Side-chain substitutions in a two-helix minibinder

The starting design is a 63-residue minibinder whose two helices, joined by an acidic loop, lie against a pyridoxamine 5'-phosphate oxidase N-terminal domain-containing protein from Desulfobacterales. All structures and binding effects here are computed rather than measured, and the predictions may be mistaken.

Starting design: MSEDDEFMERFLKIMLDILEDNLENFDDDDDDGEDDEEVYDLLMDVYDMAKRLYERYKRMRDR

Target: MRLSGSSKAPAAPVGPDARRDAAMALIRAQLTMVLATGTEAPWAAPVYYVYAAPGFYFFSSPQSRHIEQALHSGSAAATIFADSRQWEDIQGLQMSGTIEAVIRRMDQISAIGRFLVKFPFARPFLQADPAASDTQPYVGDRVRIYAFLPQAIYYVNNRLGFGQRTLVDLK

On the binder's first helix, Phe11, Ile14, Met15 and Ile18 cover a hydrophobic target surface that includes Phe59, Ile112 and Phe115. The second helix follows the target's Met106, Ile109 and Leu116. Near the loop, the binder's Asn22 hydrogen-bonds to the target's Arg105 and Gln108. Each trial modifies the best design so far, called the incumbent, and is compared with it.

Trial 1 changes Phe11 to Met in the first helix, and the calculation has no preference. Methionine keeps the target's Phe115 and Phe121 but loses Phe59. A flexible hydrophobic chain seems an adequate stand-in for the ring, but with no gain, Phe11 stays.

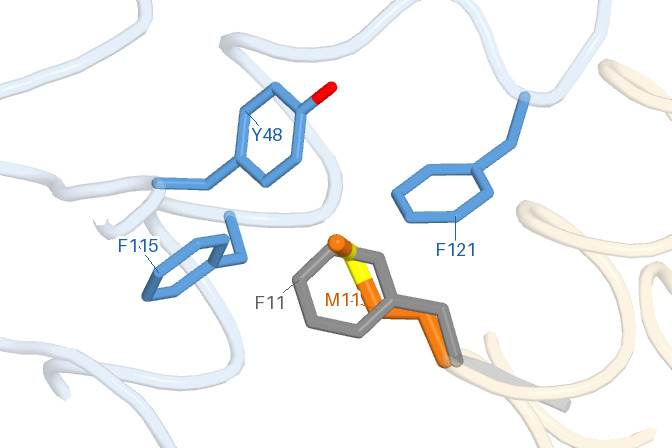
Phe11 to Met, with the old side chain in gray, the new in orange, and target residues Tyr48, Phe115 and Phe121 in blue. In every panel, a dashed line is a polar contact in that particular model; only those that persist from model to model count as bonds in the text.

Trial 2, Leu42 to Lys in the second helix, outperforms the incumbent in silico. Both side chains rest against the target's Met106 and Ile109, while the binder's Asn22 loses its hydrogen bond to target Arg105. Lysine's methylene chain can plausibly do leucine's packing, but the contacts do not explain the gain. Lys42 is carried forward.

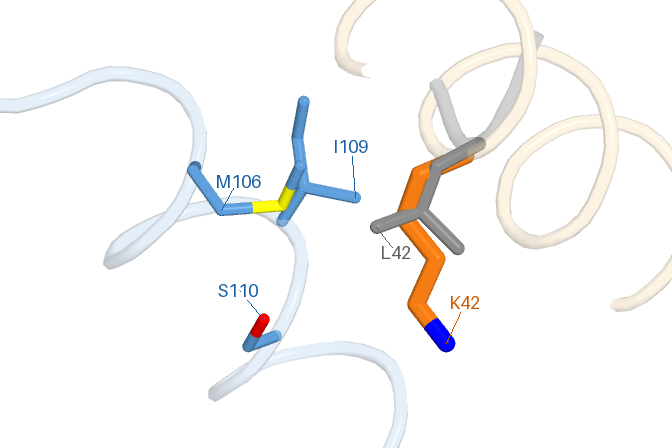
Leu42 to Lys, beside target Met106, Ile109 and Ser110.

Trial 3 changes Asn22 to Leu, late in the first helix, and is favored by the calculation. A hydrogen bond to target Gln108 gives way to packing against that residue, and the pose shifts. The binder's Glu34 and Asp36 gain salt bridges to target Arg105, while its Met8 and Phe11 leave target Phe121. The benefit may come from the nonpolar contact, the new seating or both. Leu22 joins the incumbent.

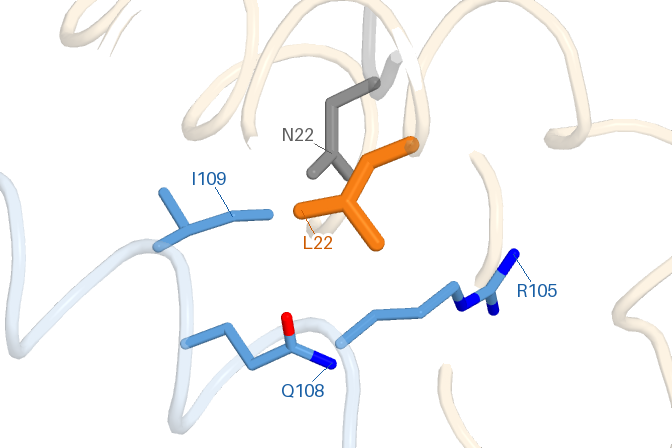
Asn22 to Leu, with target Arg105, Gln108 and Ile109.

Trial 4, Leu53 to Met in the second helix, comes out about level. Either hydrophobic side chain reaches the target's Leu116, suggesting that they do the same job. Leu53 remains.

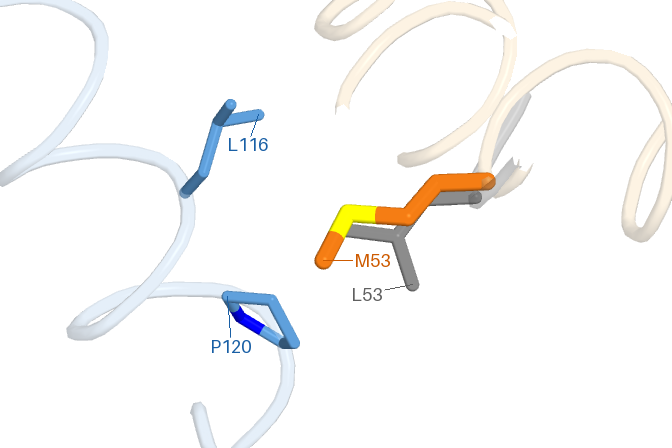
Leu53 to Met, near target Leu116 and Pro120.

Trial 5 combines Asp4 to Gln in the first helix with Glu34 to Tyr in the loop, and the calculation favors the pair. Asp4 lies against target Leu126, whereas Gln4 only grazes it and Pro124. Tyr34 gives up glutamate's salt bridges to target Arg104 and Arg105 and settles on target Met106, and the pose shifts again. Aromatic rings pair well with methionine, which may help, but neither substitution is tested alone. Both are carried forward.

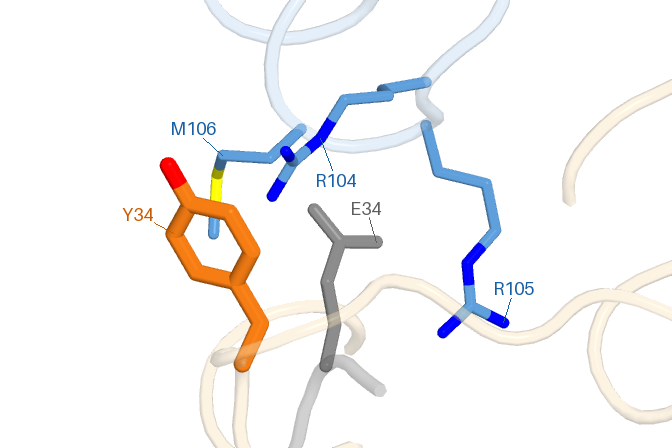
Glu34 to Tyr, with target Arg104, Arg105 and Met106.

Trial 6 pairs Met1 to Ser at the N-terminus with Arg56 to Met in the second helix, and makes little computed difference. Ser1 merely brushes target Arg123, and Met1, Arg56 and Met56 have no consistent partner. Both positions appear peripheral in this pose, and neither substitution is kept.

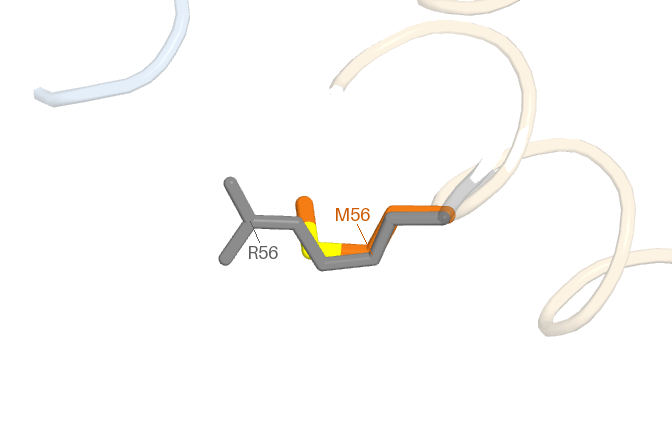
Arg56 to Met, with no target residue close enough to draw.

Trial 7, Leu53 to Val, underperforms in silico. Leucine's light contact with target Leu116 is replaced by packing against Phe121. On the binder's other helix, Phe11 loses target Phe119 and Met15 loses target Phe115. Since methionine is tolerated here, the shorter, beta-branched valine may disturb how the helices sit together. Leu53 stays.

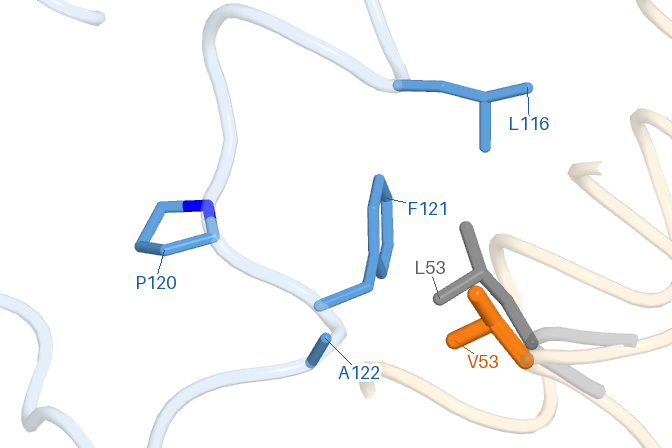
Leu53 to Val, among target Leu116, Pro120, Phe121 and Ala122.

Trial 8 changes Met8 to Ala in the first helix and is strongly disfavored. Methionine reaches the target's Pro120 and Leu126, while alanine finds no lasting contact, and the binder's neighboring Phe7 loses target Tyr48. A methyl group is probably too short to secure this end of the helix. Met8 is retained.

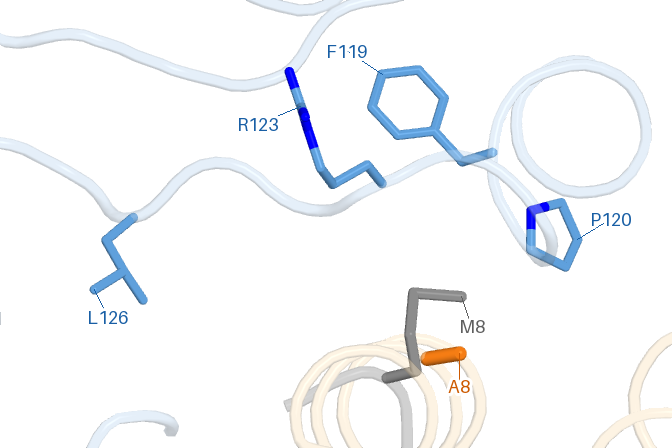
Met8 to Ala, with target Phe119, Pro120, Arg123 and Leu126.

In trial 9, Leu43 to Phe in the second helix, the calculation prefers the incumbent. Both residues meet the target's Ile109, so the contacts leave the loss unexplained. The larger, rigid ring may simply fit less comfortably.

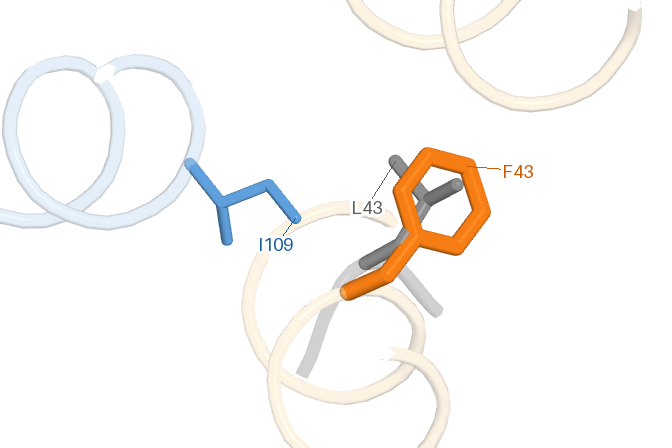
Leu43 to Phe, beside target Ile109.

Trial 10, Asp32 to Ser in the loop, roughly ties and is not adopted. The backbone hydrogen bond to target Arg104 survives, as expected if it does not depend on this side chain. New contacts elsewhere, including binder Leu22 and Asp29 with target Arg105, bring no net advantage.

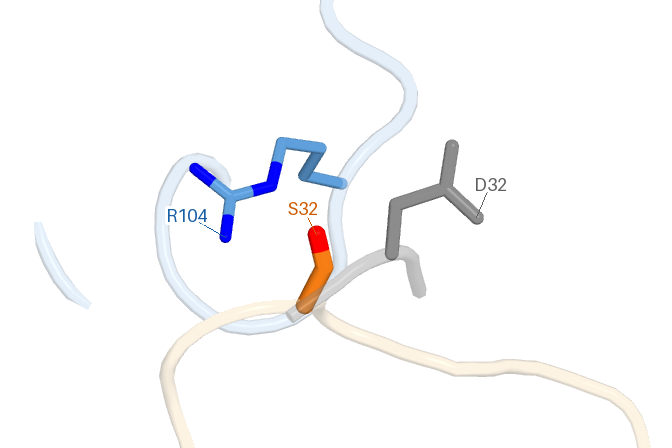
Asp32 to Ser, next to target Arg104.

Trial 11 changes Met49 to Ile in the second helix and underperforms in silico. Contact with target Leu116 persists, but the pose shifts and the binder's Met15 parts from target Phe115. Added contacts with the target's Pro124 and Thr135 apparently do not compensate. Met49 stays.

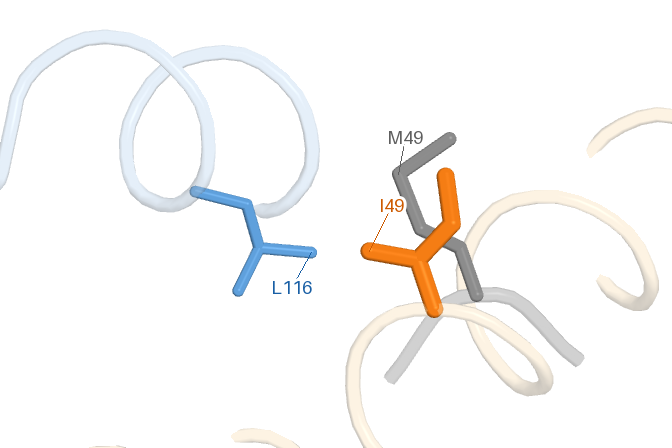
Met49 to Ile, beside target Leu116.

Trial 12, Met49 to Leu, is also disfavored and set aside. Again target Leu116 stays in contact while binder Met15 loses target Phe115. Two branched replacements with the same consequence suggest that methionine's slender, flexible shape matters beyond its hydrophobicity.

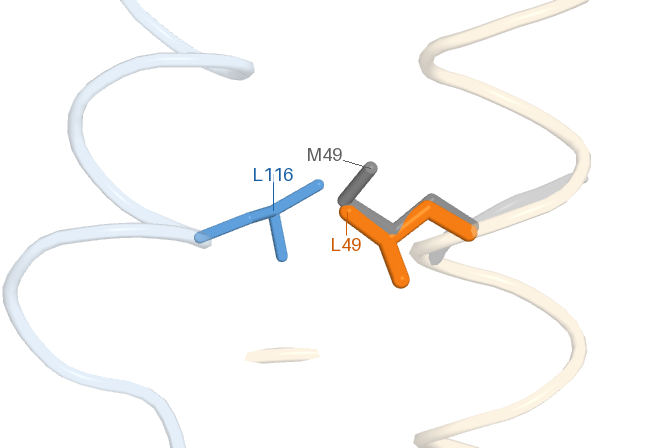
Met49 to Leu, beside target Leu116.

Trial 13 changes Asp32 to Gln, with a neutral result in the calculation. As with serine, the backbone hydrogen bond to target Arg104 holds, and binder Asp29 gains one to target Arg105. The charge at position 32 seems dispensable, though Asp32 remains in the incumbent.

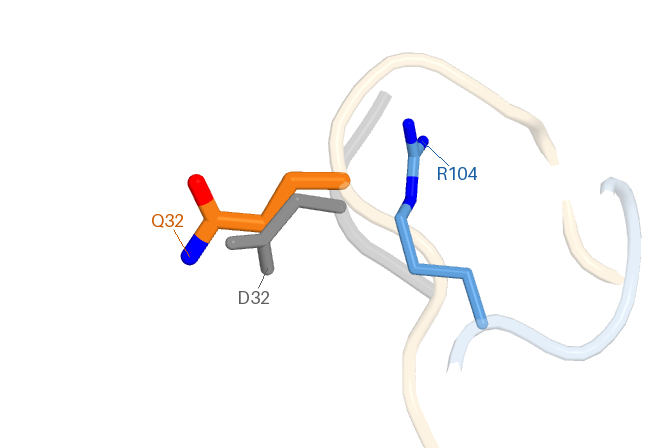
Asp32 to Gln, next to target Arg104.

Trial 14, Asp31 to Glu in the loop, performs about as well as the incumbent. Aspartate forms a salt bridge with target Arg105 and hydrogen-bonds to the backbone of Arg105 and Met106, whereas glutamate only skims the target's Arg104. The contacts do not explain why giving up so much costs so little. Asp31 is kept.

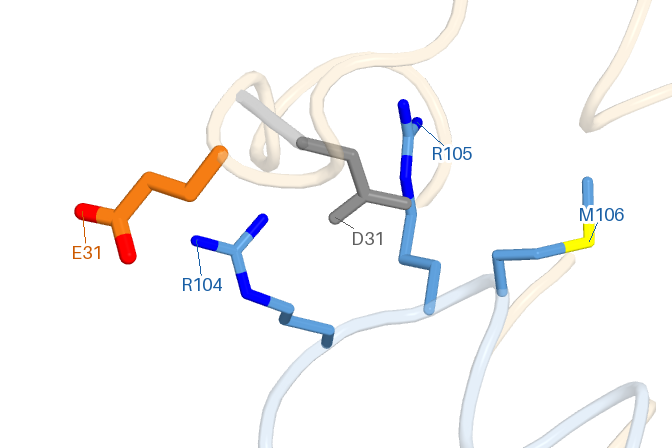
Asp31 to Glu, with target Arg104, Arg105 and Met106.

Trial 15 changes Val39 to His, early in the second helix, and the calculation disfavors it. Valine nestles against target Arg105 and Met106; histidine keeps Met106 and hydrogen-bonds to Arg105. However, binder Asp29 loses target Arg105 and binder Tyr34 loses target Met106, so the larger polar ring may crowd the loop. Val39 stays.

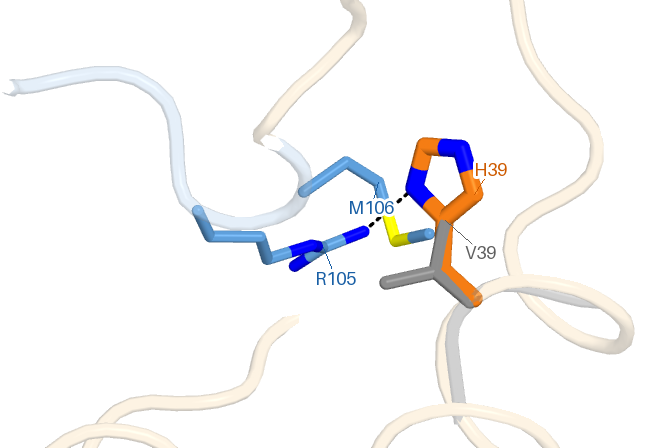
Val39 to His, near target Arg105 and Met106.

Trial 16, Met8 to Trp, underperforms in silico and is dropped. Tryptophan lies against the target's Phe119 instead of Pro120 and Leu126, and binder Asp29 loses target Arg105. Extra bulk apparently cannot replace methionine's particular reach.

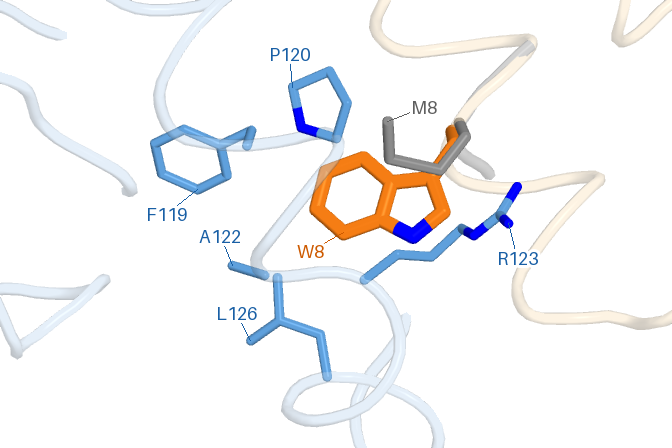
Met8 to Trp, among target Phe119, Pro120, Ala122, Arg123 and Leu126.

Trial 17 combines Met8 to Ala with Phe11 to Met, and the incumbent wins the computed comparison. In a shifted pose, Ala8 meets target Phe121 rather than Pro120 and Leu126. Met11 keeps target Phe59 and adds Phe121, but lacks the ring's contacts with Tyr48, Phe115 and Phe119. Trial 8 suggests that shortening position 8 is enough to account for a loss.

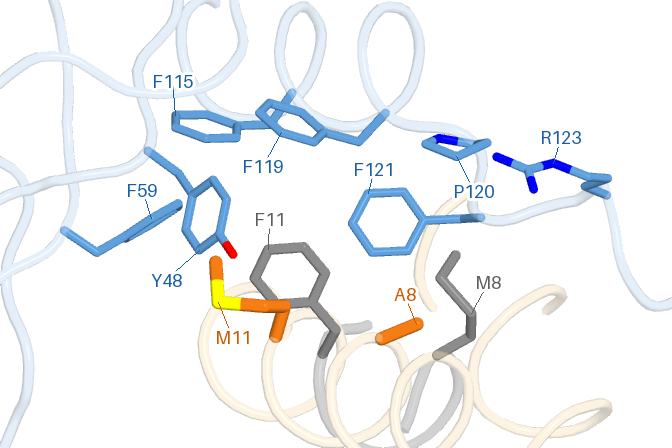
Met8 to Ala and Phe11 to Met, with target residues including Tyr48, Phe59, Phe115, Phe119 and Phe121.

Trial 18 pairs Met8 to Ala with Asp28 to Glu, at the end of the first helix, and is disfavored. Ala8 again trades the target's Pro120 and Leu126 for Phe121, while neither acid at position 28 steadily engages the target. The Phe121 contact might explain why both pairs suffer less than Met8 to Ala alone. Neither substitution is kept.

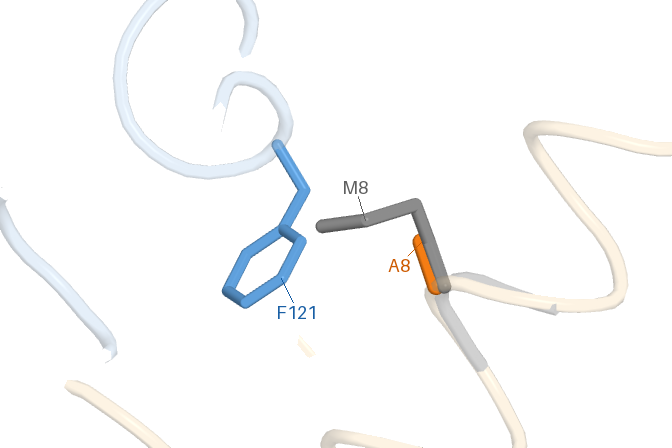
Met8 to Ala, beside target Phe121.

Trial 19, Ala50 to Phe in the second helix, underperforms by a wide margin in silico. Alanine sits against target Leu116, but with phenylalanine the calculation cannot place the binder reliably, leaving no new contacts to interpret. A reasonable inference is that the ring has no room.

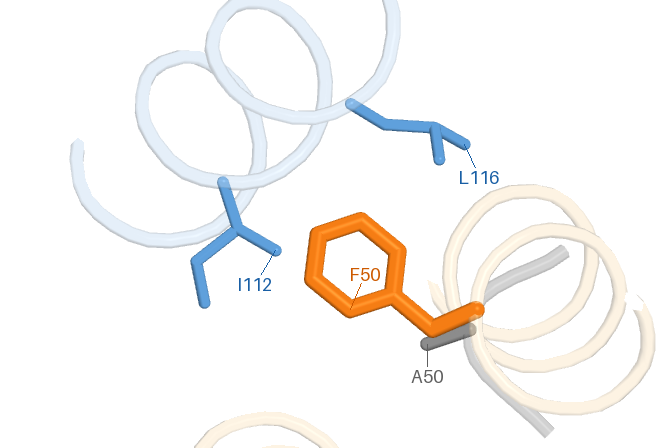
Ala50 to Phe, with target Ile112 and Leu116.

The best design overall is the incumbent from trial 5, carrying Asp4 to Gln, Asn22 to Leu, Glu34 to Tyr and Leu42 to Lys. It far outperforms the starting design in silico, and its interface is predicted with confidence.

Final design: MSEQDEFMERFLKIMLDILEDLLENFDDDDDDGYDDEEVYDKLMDVYDMAKRLYERYKRMRDR

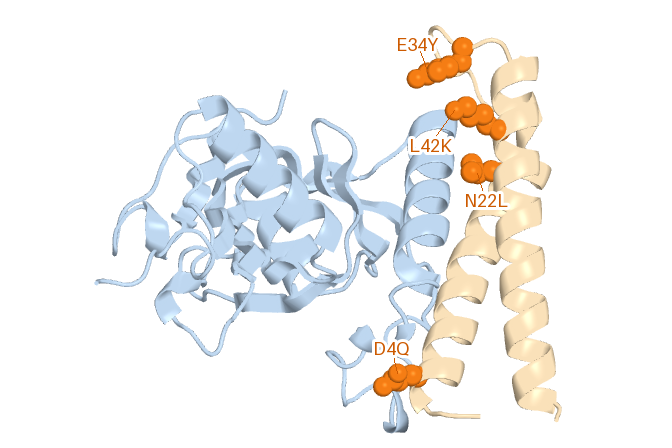
The final complex, with the target in pale blue, the binder in pale orange and the side chains that differ from the start as orange spheres.

Against this target, the predictions favor a broad hydrophobic face beside an acidic loop. The binder's Phe7, Phe11, Ile14, Met15 and Ile18 cover the target surface around Tyr48, Phe59, Ile112 and Phe115, while a long, flexible Met8 reaches target Pro120 and Leu126. Along the target helix from Arg105 to Leu116, the preferred binder residues are a nonpolar Leu22, a compact Val39, a long-chained Lys42, an aliphatic Leu43, an unbranched Met49 and a small Ala50. The binder's Asp31 and Asp36 pair with target Arg105, although loop positions 31 and 32 tolerate the polar replacements tried. Gln4 and Tyr34 are favored as a pair. The predictions argue against shrinking or enlarging binder position 8, branching at 49, valine at 53, and rings at 39, 43 and especially 50.